Side-chain replacements in a minibinder against a flavodoxin-like protein

The target was a flavodoxin-like domain-containing protein from Candidatus Helarchaeota archaeon.

Target sequence: MKSIILYSSYFGNTKMLAEKIAESTGAELQGIVHGRHFRVFLHMIGIRGGNYPIIDLSDYNVIYAGGPVWMGTYAPGFNRLLKNLDLTGKEIKFFARAGGGDASRLDKKLAKKATEQKFTIVKTIVINGEDSEELVDEKIQDLIA

Starting binder sequence: PSYRERAMALAILIVYYYKKGDHEKVKKFIKELRKLFDEEDDDDDINYILDFLADRGLGEYFG

Here is the predicted structure of the unmutated complex.
Amino acid sequence: MKSIILYSSYFGNTKMLAEKIAESTGAELQGIVHGRHFRVFLHMIGIRGGNYPIIDLSDYNVIYAGGPVWMGTYAPGFNRLLKNLDLTGKEIKFFARAGGGDASRLDKKLAKKATEQKFTIVKTIVINGEDSEELVDEKIQDLIA
Amino acid sequence: PSYRERAMALAILIVYYYKKGDHEKVKKFIKELRKLFDEEDDDDDINYILDFLADRGLGEYFG
């Protein structure tokens, strides 16, 4: 059984969450850590950097995907990560890191993506910034089960 | 004014107060922007505004 974790992170918090999941599962990690100042400059002058790798997901039985929550749903970097992947027919377990605890638009927006990109949402967990380590571990075990 | 114009005006105010170090006003206008996003179904508009702000270092305020 081969597992993969796909993630997008801006400040490292989602990367750390992805790494905890990898520790529990042995899954391969494939993620993007977005730069702050260099990307800001390139966006201002109309140059958009970043090559999102094309990853062949046919070899993986279990797919995890996650990113940070901004303004109630996944941040733009995670949305772009998903858009650059062929997720057709895949069953995906989702994780989200919501530092401020507001993931109130996540389920609706993710369901819309699942319809558009033709994948299945197996389960979604949300890790809030105030969650204890024990609660984080419980949520991760719930995702993995 | 249009939804996009209103959202962009808020985003410009957020950047202005962020540069001034007025974190209370940044938080205030972030909350107003979130209310505006609750009215919008078009992800492209929302993503554009969030990219604009994140590219200027404001991403820490969105969680």
């Amino acid at each position: 059984m081969k597992s993969i974790i796909l993630y997008s992170s801006y400040f490292g918090n989602t990367k750390m969450l992805a790494e905890k999941i990898a520790e529990s599962t042995g899954a391969e990690l494939q993620g993007i850590v977005h730069g702050r100042h260099f990307r800001v400059f390139l966006h201002m002058i109309g140059i958009r950097g970043g090559n999102y790798p094309i990853i062949d997901l046919s070899d993986y039985n279990v797919i995890y995907a996650g990113g940070p929550v901004w303004m109630g749903t996944y941040a733009p970097g995670f949305n772009r990560l998903l858009k650059n992947l062929d997720l057709t027919g895949k069953e995906i377990k989702f994780f989200a890191r919501a530092g401020g605890g507001d993931a109130s638009r996540l389920d609706k927006k993710l369901a819309k993506k699942a319809t558009e990109q033709k994948f299945t949402i197996v389960k979604t967990i949300v890790i809030n910034g105030e969650d204890s380590e024990e609660l984080v571990d419980e949520k991760i075990q719930d995702l993995i089960a | 004014p249009s939804y996009r114009e209103r959202a962009m005006a808020l985003a410009i105010l957020i950047v202005y107060y962020y540069k001034k170090g007025d974190h209370e006003k940044v938080k205030k206008f972030i909350k107003e922007l979130r209310k505006l996003f609750d009215e919008e179904d078009d992800d492209d508009d929302i993503n554009y505004i969030l990219d604009f702000l994140a590219d200027r270092g404001l991403g820490e305020y969105f969680g």

All structures and binding outcomes described here were predicted by computation, and none has been measured.

Mutant 1. R34H replaced an arginine in the binder's second helix. Arg34 lay against target Met71 and the like-charged Arg105, formed a salt bridge with Asp102, and hydrogen-bonded to Ser104 and the Met71 backbone. The mutant scored below the starting design. It could not be placed reliably on the target, but histidine, being shorter and mostly neutral, probably could not span the same partners.

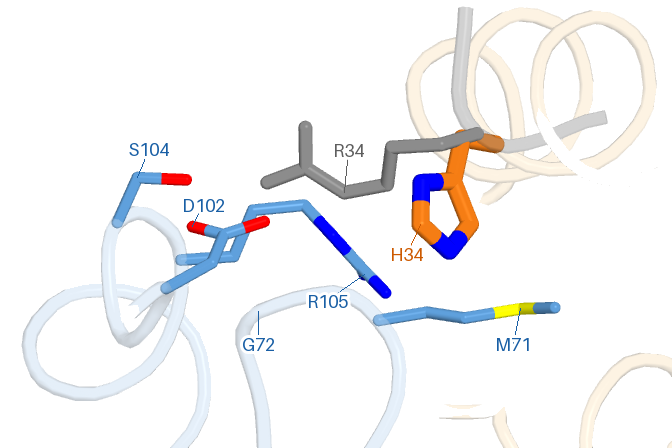
R34H near target Met71, Asp102, Ser104 and Arg105, with the old side chain in gray, the new one in orange and target residues in blue. Only one of the repeated predictions is pictured each time, with dashes for its possible hydrogen bonds; the discussion ignores those that don't recur across predictions.

Mutant 2. R34M put methionine at the same binder position, in place of the arginine linking target Met71, Asp102 and Ser104. The calculation disfavored it, and again the binding geometry was uncertain. Methionine keeps much of arginine's length and flexibility, so the result suggested that the charged, hydrogen-bonding tip mattered.

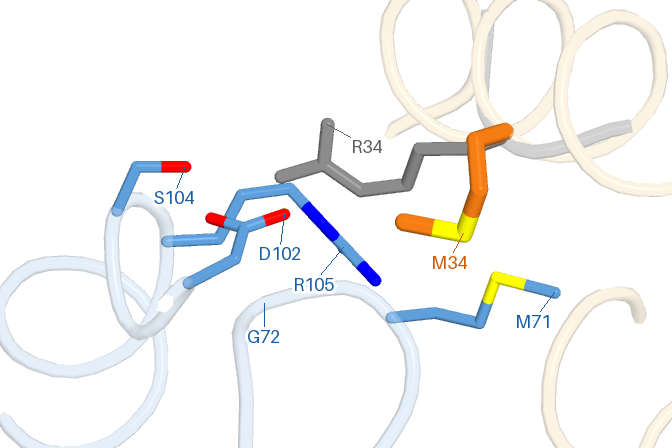
R34M laid onto the earlier design's pose, beside target Met71, Asp102, Ser104 and Arg105.

Mutant 3. L50F enlarged a leucine in the binder's third helix that rested on target Met71 and Pro76. This replacement was predicted to impair binding severely. No dependable arrangement of the complex emerged, although a plausible reading was that a rigid aromatic ring did not fit the space leucine had filled.

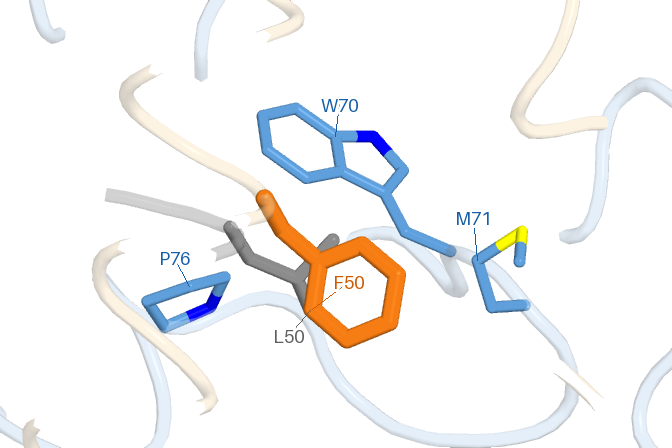
L50F with target Trp70, Met71 and Pro76.

Mutant 4. A54Y changed an alanine one turn further along that helix, whose methyl group touched target Trp70. The mutant scored far above the starting design and became the best design so far. Tyr54 kept the Trp70 contact and reached target Tyr10, Arg36 and Arg39. Elsewhere, binder Asp55 gained a salt bridge to target Arg48 and binder Gly63 a backbone hydrogen bond to target Gly99, while binder Phe62 lost contact with Met71. The gain probably came from the ring covering aromatic and arginine surfaces that alanine was too small to reach.

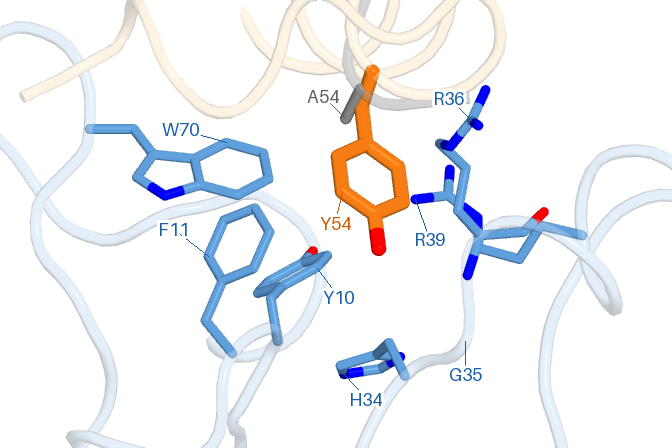
A54Y among target Tyr10, Arg36, Arg39 and Trp70.

Mutant 5. R56M, made on the Tyr54 design, replaced a binder arginine that only grazed target His43. Predicted binding was essentially unchanged, and the replacement was not kept. Met56 brushed target Arg36 instead, and neighboring binder Asp55 gained a backbone hydrogen bond with that residue. Position 56 seemed too peripheral for either side chain to contribute much.

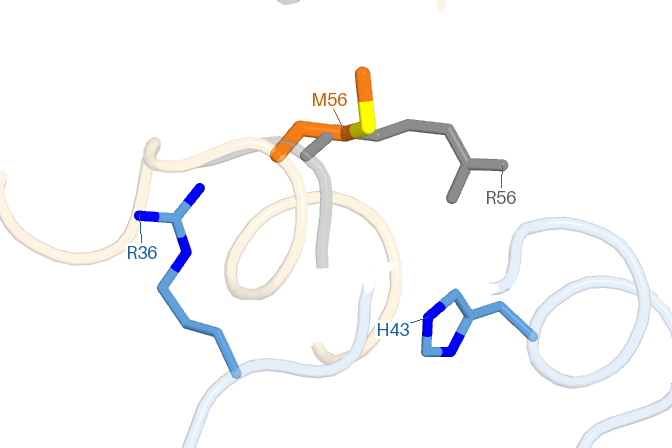
R56M with target Arg36 and His43.

Mutant 6. R34E reversed the charge of the binder arginine that paired with target Asp102 and hydrogen-bonded to Ser104 and the Met71 backbone. It was predicted to diminish binding relative to the best design so far. Glu34 retained only the packing on Met71. Binder Asp38 picked up a salt bridge to target Arg105, but this apparently did not make up for the lost polar bonds and an acid placed near Asp102.

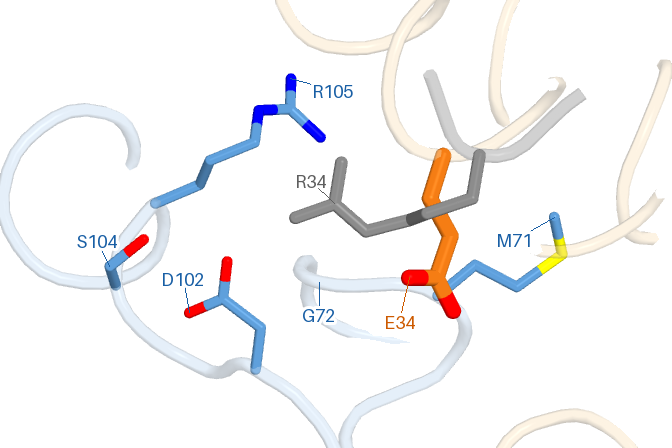
R34E beside target Met71, Asp102, Ser104 and Arg105.

Mutant 7. R34H was tried again, now with Tyr54 present, at the binder arginine bridging target Met71, Asp102 and Ser104. The mutant scored below the best design so far. This time the model showed His34 hydrogen-bonding to the Met71 backbone and touching Met71 and Asp102, without the salt bridge or the Ser104 bond. Binder Asp55 also lost its pairing with target Arg48. Keeping the backbone bond alone appeared insufficient to stand in for arginine.

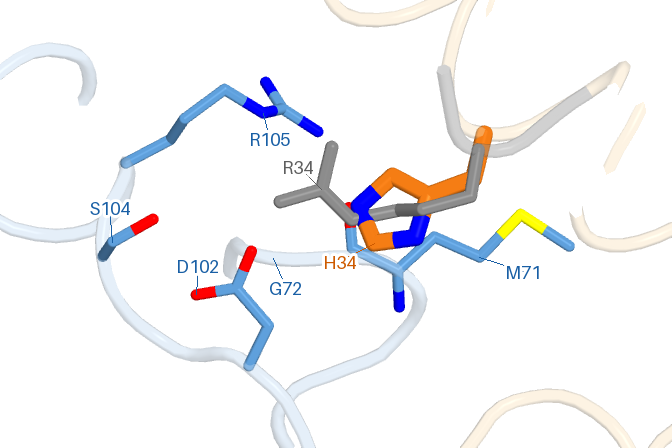
R34H in the Tyr54 design, with target Met71, Asp102, Ser104 and Arg105.

Mutant 8. D38V, D44S and D55E altered three binder aspartates together. Asp38 had just brushed target Arg105, Asp44 had paired with Lys83, and Asp55 with Arg39 and Arg48. The calculation strongly disfavored the combination. Val38 remained marginal, and neither Ser44 nor Glu55 held a lasting contact, even though glutamate preserved the charge. Binder Arg34 also lost its hydrogen bonds and its salt bridge to Asp102. This broad loss of polar contacts probably explained the drop, but no single replacement could be blamed.

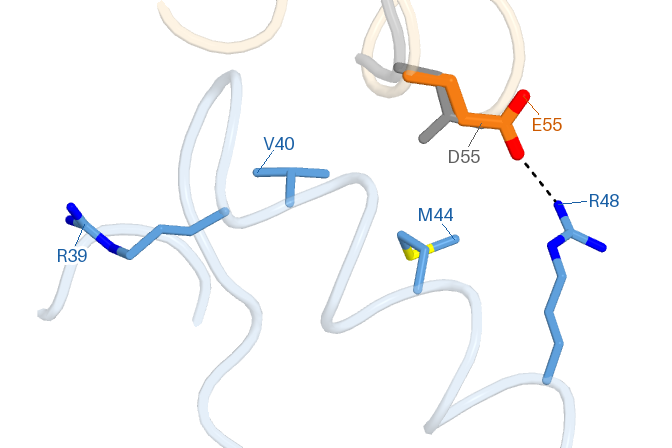
D55E near target Arg39, Val40, Met44 and Arg48.

Mutant 9. F62I replaced a phenylalanine in the binder's fourth helix that lay on target Trp70 and shared a backbone hydrogen bond with Met71. Binding was predicted to be impaired. Ile62 kept both contacts and also touched the Met71 side chain, but binder Gly63 lost its backbone bonds to target Gly99 and Gly100, and Asp55 its bridge to target Arg48. Isoleucine branches close to the main chain and may have shifted the binder's C-terminus.

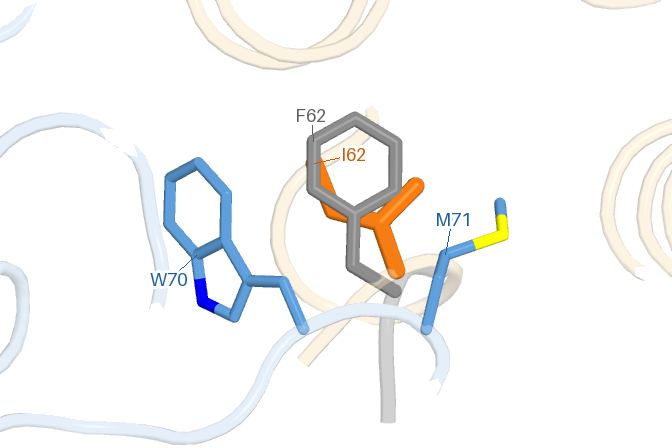
F62I against target Trp70 and Met71.

Mutant 10. D43W put tryptophan in place of a third-helix aspartate that formed salt bridges with target Lys109 and Lys113. The mutant scored level with the best design so far and was not carried forward. Trp43 settled against target Tyr74, Phe78, Asn79, Leu82, Leu110 and both lysines, and hydrogen-bonded to the Lys109 backbone. However, the lysine salt bridges were gone, and binder Arg34 lost its bonds to Asp102 and Ser104. The extensive new packing may simply have offset those losses.

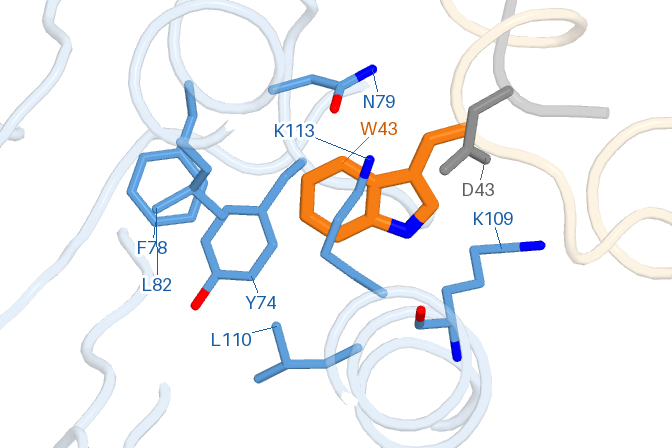
D43W among target Tyr74, Phe78, Asn79, Leu82, Lys109, Leu110 and Lys113.

Mutant 11. R34Q, F37S and Y54M were combined. Binder Arg34 had bonded to target Met71, Asp102 and Ser104, Phe37 had leaned on Met71, and Tyr54 had covered Tyr10, Arg36, Arg39 and Trp70. The set was predicted to diminish binding sharply, and the binder had no well-defined placement. Removing the arginine and both rings probably weakened separate parts of the interface at once, though their shares could not be told apart.

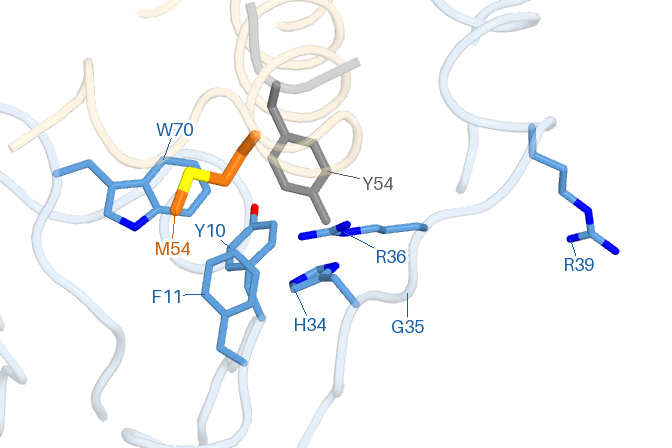
Y54M with target Tyr10, Arg36, Arg39 and Trp70.

Mutant 12. N47D exchanged an amide for a carboxylate in the binder's third helix, where Asn47 touched target Pro76 and hydrogen-bonded to Asn79. The calculation favored this mutant, which became the best design so far. Asp47 made the same contacts, and binder Asp55 lost its salt bridge to target Arg48, so the contacts did not explain the gain. One possibility was that a negative charge suited the basic surface around target Arg80 and Lys83.

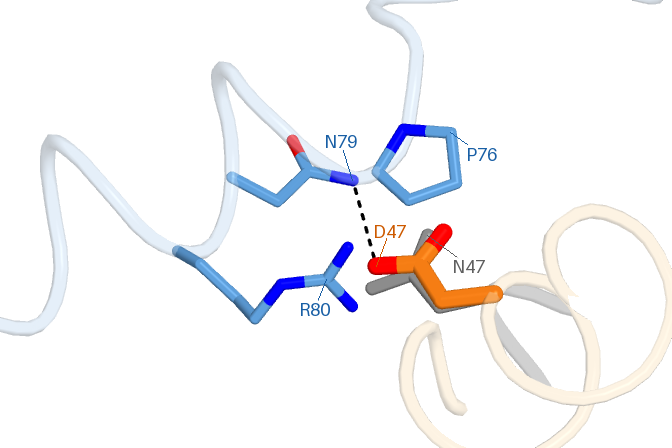
N47D beside target Pro76, Asn79 and Arg80.

Mutant 13. R34E, F37H and D41N were made on the design carrying Asp47 and Tyr54. Binder Arg34 had engaged target Met71, Asp102 and Ser104, Phe37 had packed against Met71, and the loop residue Asp41 had made backbone hydrogen bonds with Lys109 and Lys112. The mutant scored far below the best design so far and gave no trustworthy model of the complex. R34E had already been disfavored alone, and a more polar neighbor for Met71 or the lost charge at position 41 may have added to the cost.

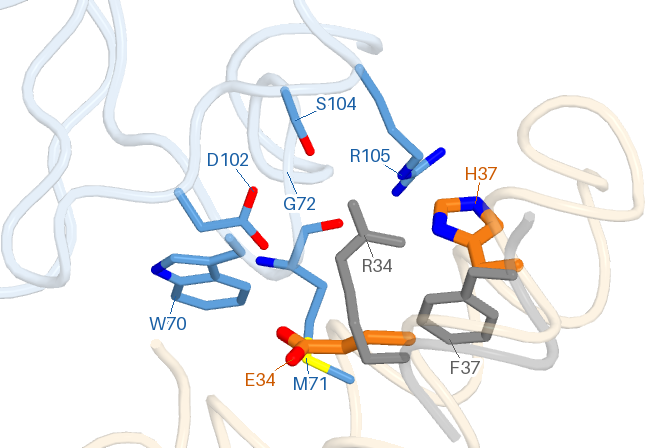
R34E and F37H laid onto the earlier design's pose, near target Trp70, Met71, Asp102 and Arg105.

Mutant 14. E40S, F62L and G63Q changed a loop residue and the binder's C-terminal pair. Glu40 had made a backbone hydrogen bond with target Lys109, Phe62 had packed on Trp70 and Met71, and Gly63 had bonded to the backbone of Gly99 and Gly100. Together they were predicted to boost binding, and the mutant became the best design so far. Leu62 kept the Trp70 contact and the backbone bond to Met71, while Gln63 traded glycine's bonds for packing on target Phe11. Ser40 scarcely reached Lys109, and binder Asp41 lost its backbone bond there. The Phe11 contact may have helped, and leucine may have suited the helix better than isoleucine, but none of these replacements was tested alone.

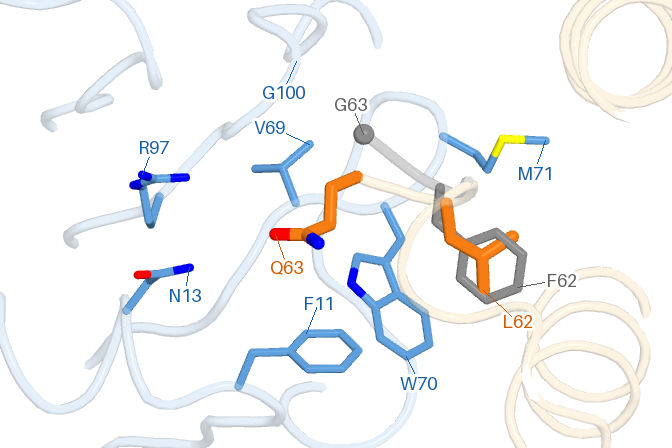
G63Q and F62L with target Phe11, Trp70, Met71 and Gly100.

Mutant 15. E32K reversed the charge of a second-helix glutamate that had no persistent contact with the target. The calculation showed no real preference, so Glu32 stayed. Lys32 likewise made no lasting contact, which probably explained the indifference. A hydrogen bond appeared between binder Tyr54 and the backbone of target Arg36, without evident benefit.

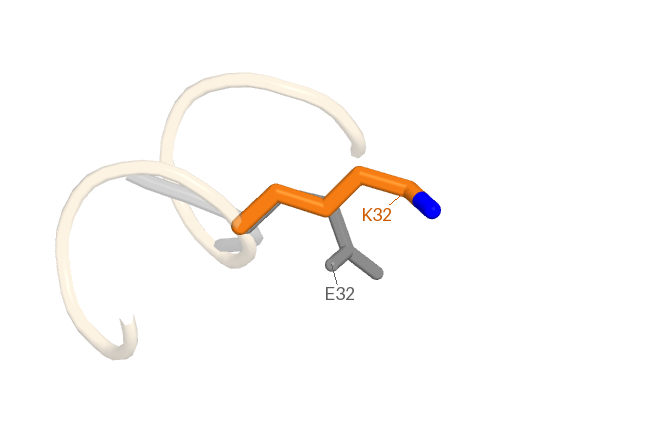
E32K, with no target residue near enough to be drawn.

Mutant 16. H23E placed an acid early in the binder's second helix, where His23 did not regularly touch the target. The mutant scored about even with the best design so far and was set aside. Glu23 also stayed clear of the interface, suggesting that extra negative charge did little at a distance from the target's basic residues.

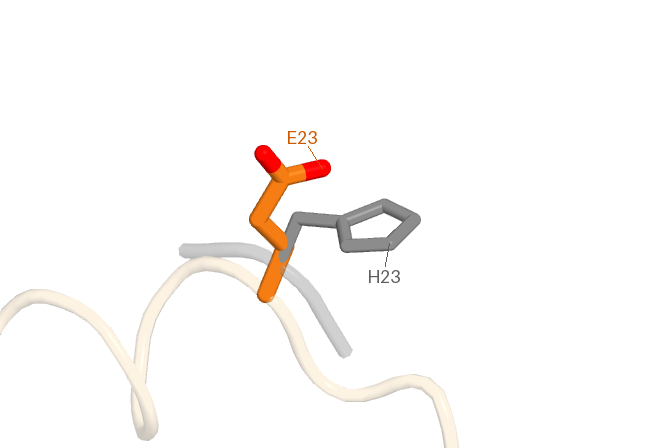
H23E, with no target residue within drawing range.

Mutant 17. R34Q, D47S and L50K were introduced together. Binder Arg34 had bonded to target Met71, Asp102 and Ser104, Asp47 had touched Pro76 and bonded to Asn79, and Leu50 had nestled against Trp70, Met71 and Pro76. The combination was predicted to impair binding greatly. Gln34 kept only its Met71 packing, and Ser47 only the Pro76 contact. Lys50 hydrogen-bonded to target Thr73 and the Trp70 backbone but left Met71. Lost polar bonds and a charge in a hydrophobic site probably outweighed the new contacts, although the individual effects were not separated.

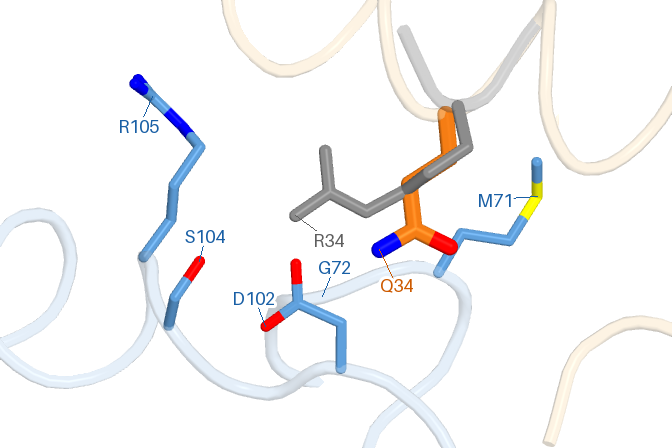
R34Q beside target Met71, Asp102, Ser104 and Arg105.

The best design overall was mutant 14, which carried E40S, N47D, A54Y, F62L and G63Q. It scored far above the starting design, and its interface was predicted with confidence.

Final binder sequence: PSYRERAMALAILIVYYYKKGDHEKVKKFIKELRKLFDESDDDDDIDYILDFLYDRGLGEYLQ

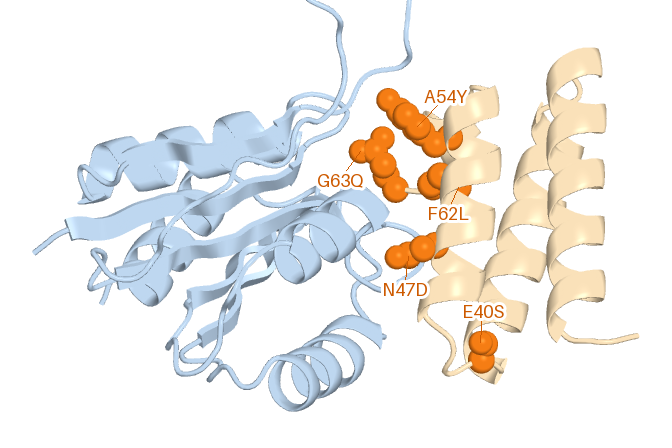
The whole final complex, with the target in pale blue, the binder in pale orange and side chains that differ from the start as orange spheres.

The predictions favored a hydrophobic grip on target Trp70, Met71 and Pro76, supplied by binder Ile30, Leu33, Phe37, Leu50 and Leu62, with a backbone hydrogen bond from position 62 to Met71. Leucine was preferred to phenylalanine at position 50, whereas position 54 had room for a tyrosine reaching target Tyr10, Arg36 and Trp70, the one large gain from a single replacement. Position 34 called for arginine to engage target Asp102, Ser104 and the Met71 backbone, and every alternative tried scored lower.

Around this core, the calculation favored acids facing the target's basic side: binder Asp41 paired with Lys108, Asp43 with Lys109 and Lys113, Asp44 with Lys83 and Asp51 with Arg80, while Asp47 bonded to Asn79. Ser40, Leu62 and Gln63, the last against target Phe11, were favored as a set. The replacements tried at positions 23, 32 and 56 made little difference, as did tryptophan at 43 despite its broad packing. The predictions argued against replacing Arg34, putting phenylalanine at 50 or isoleucine at 62, and making combined changes that stripped away salt bridges or made the surroundings of target Met71 more polar.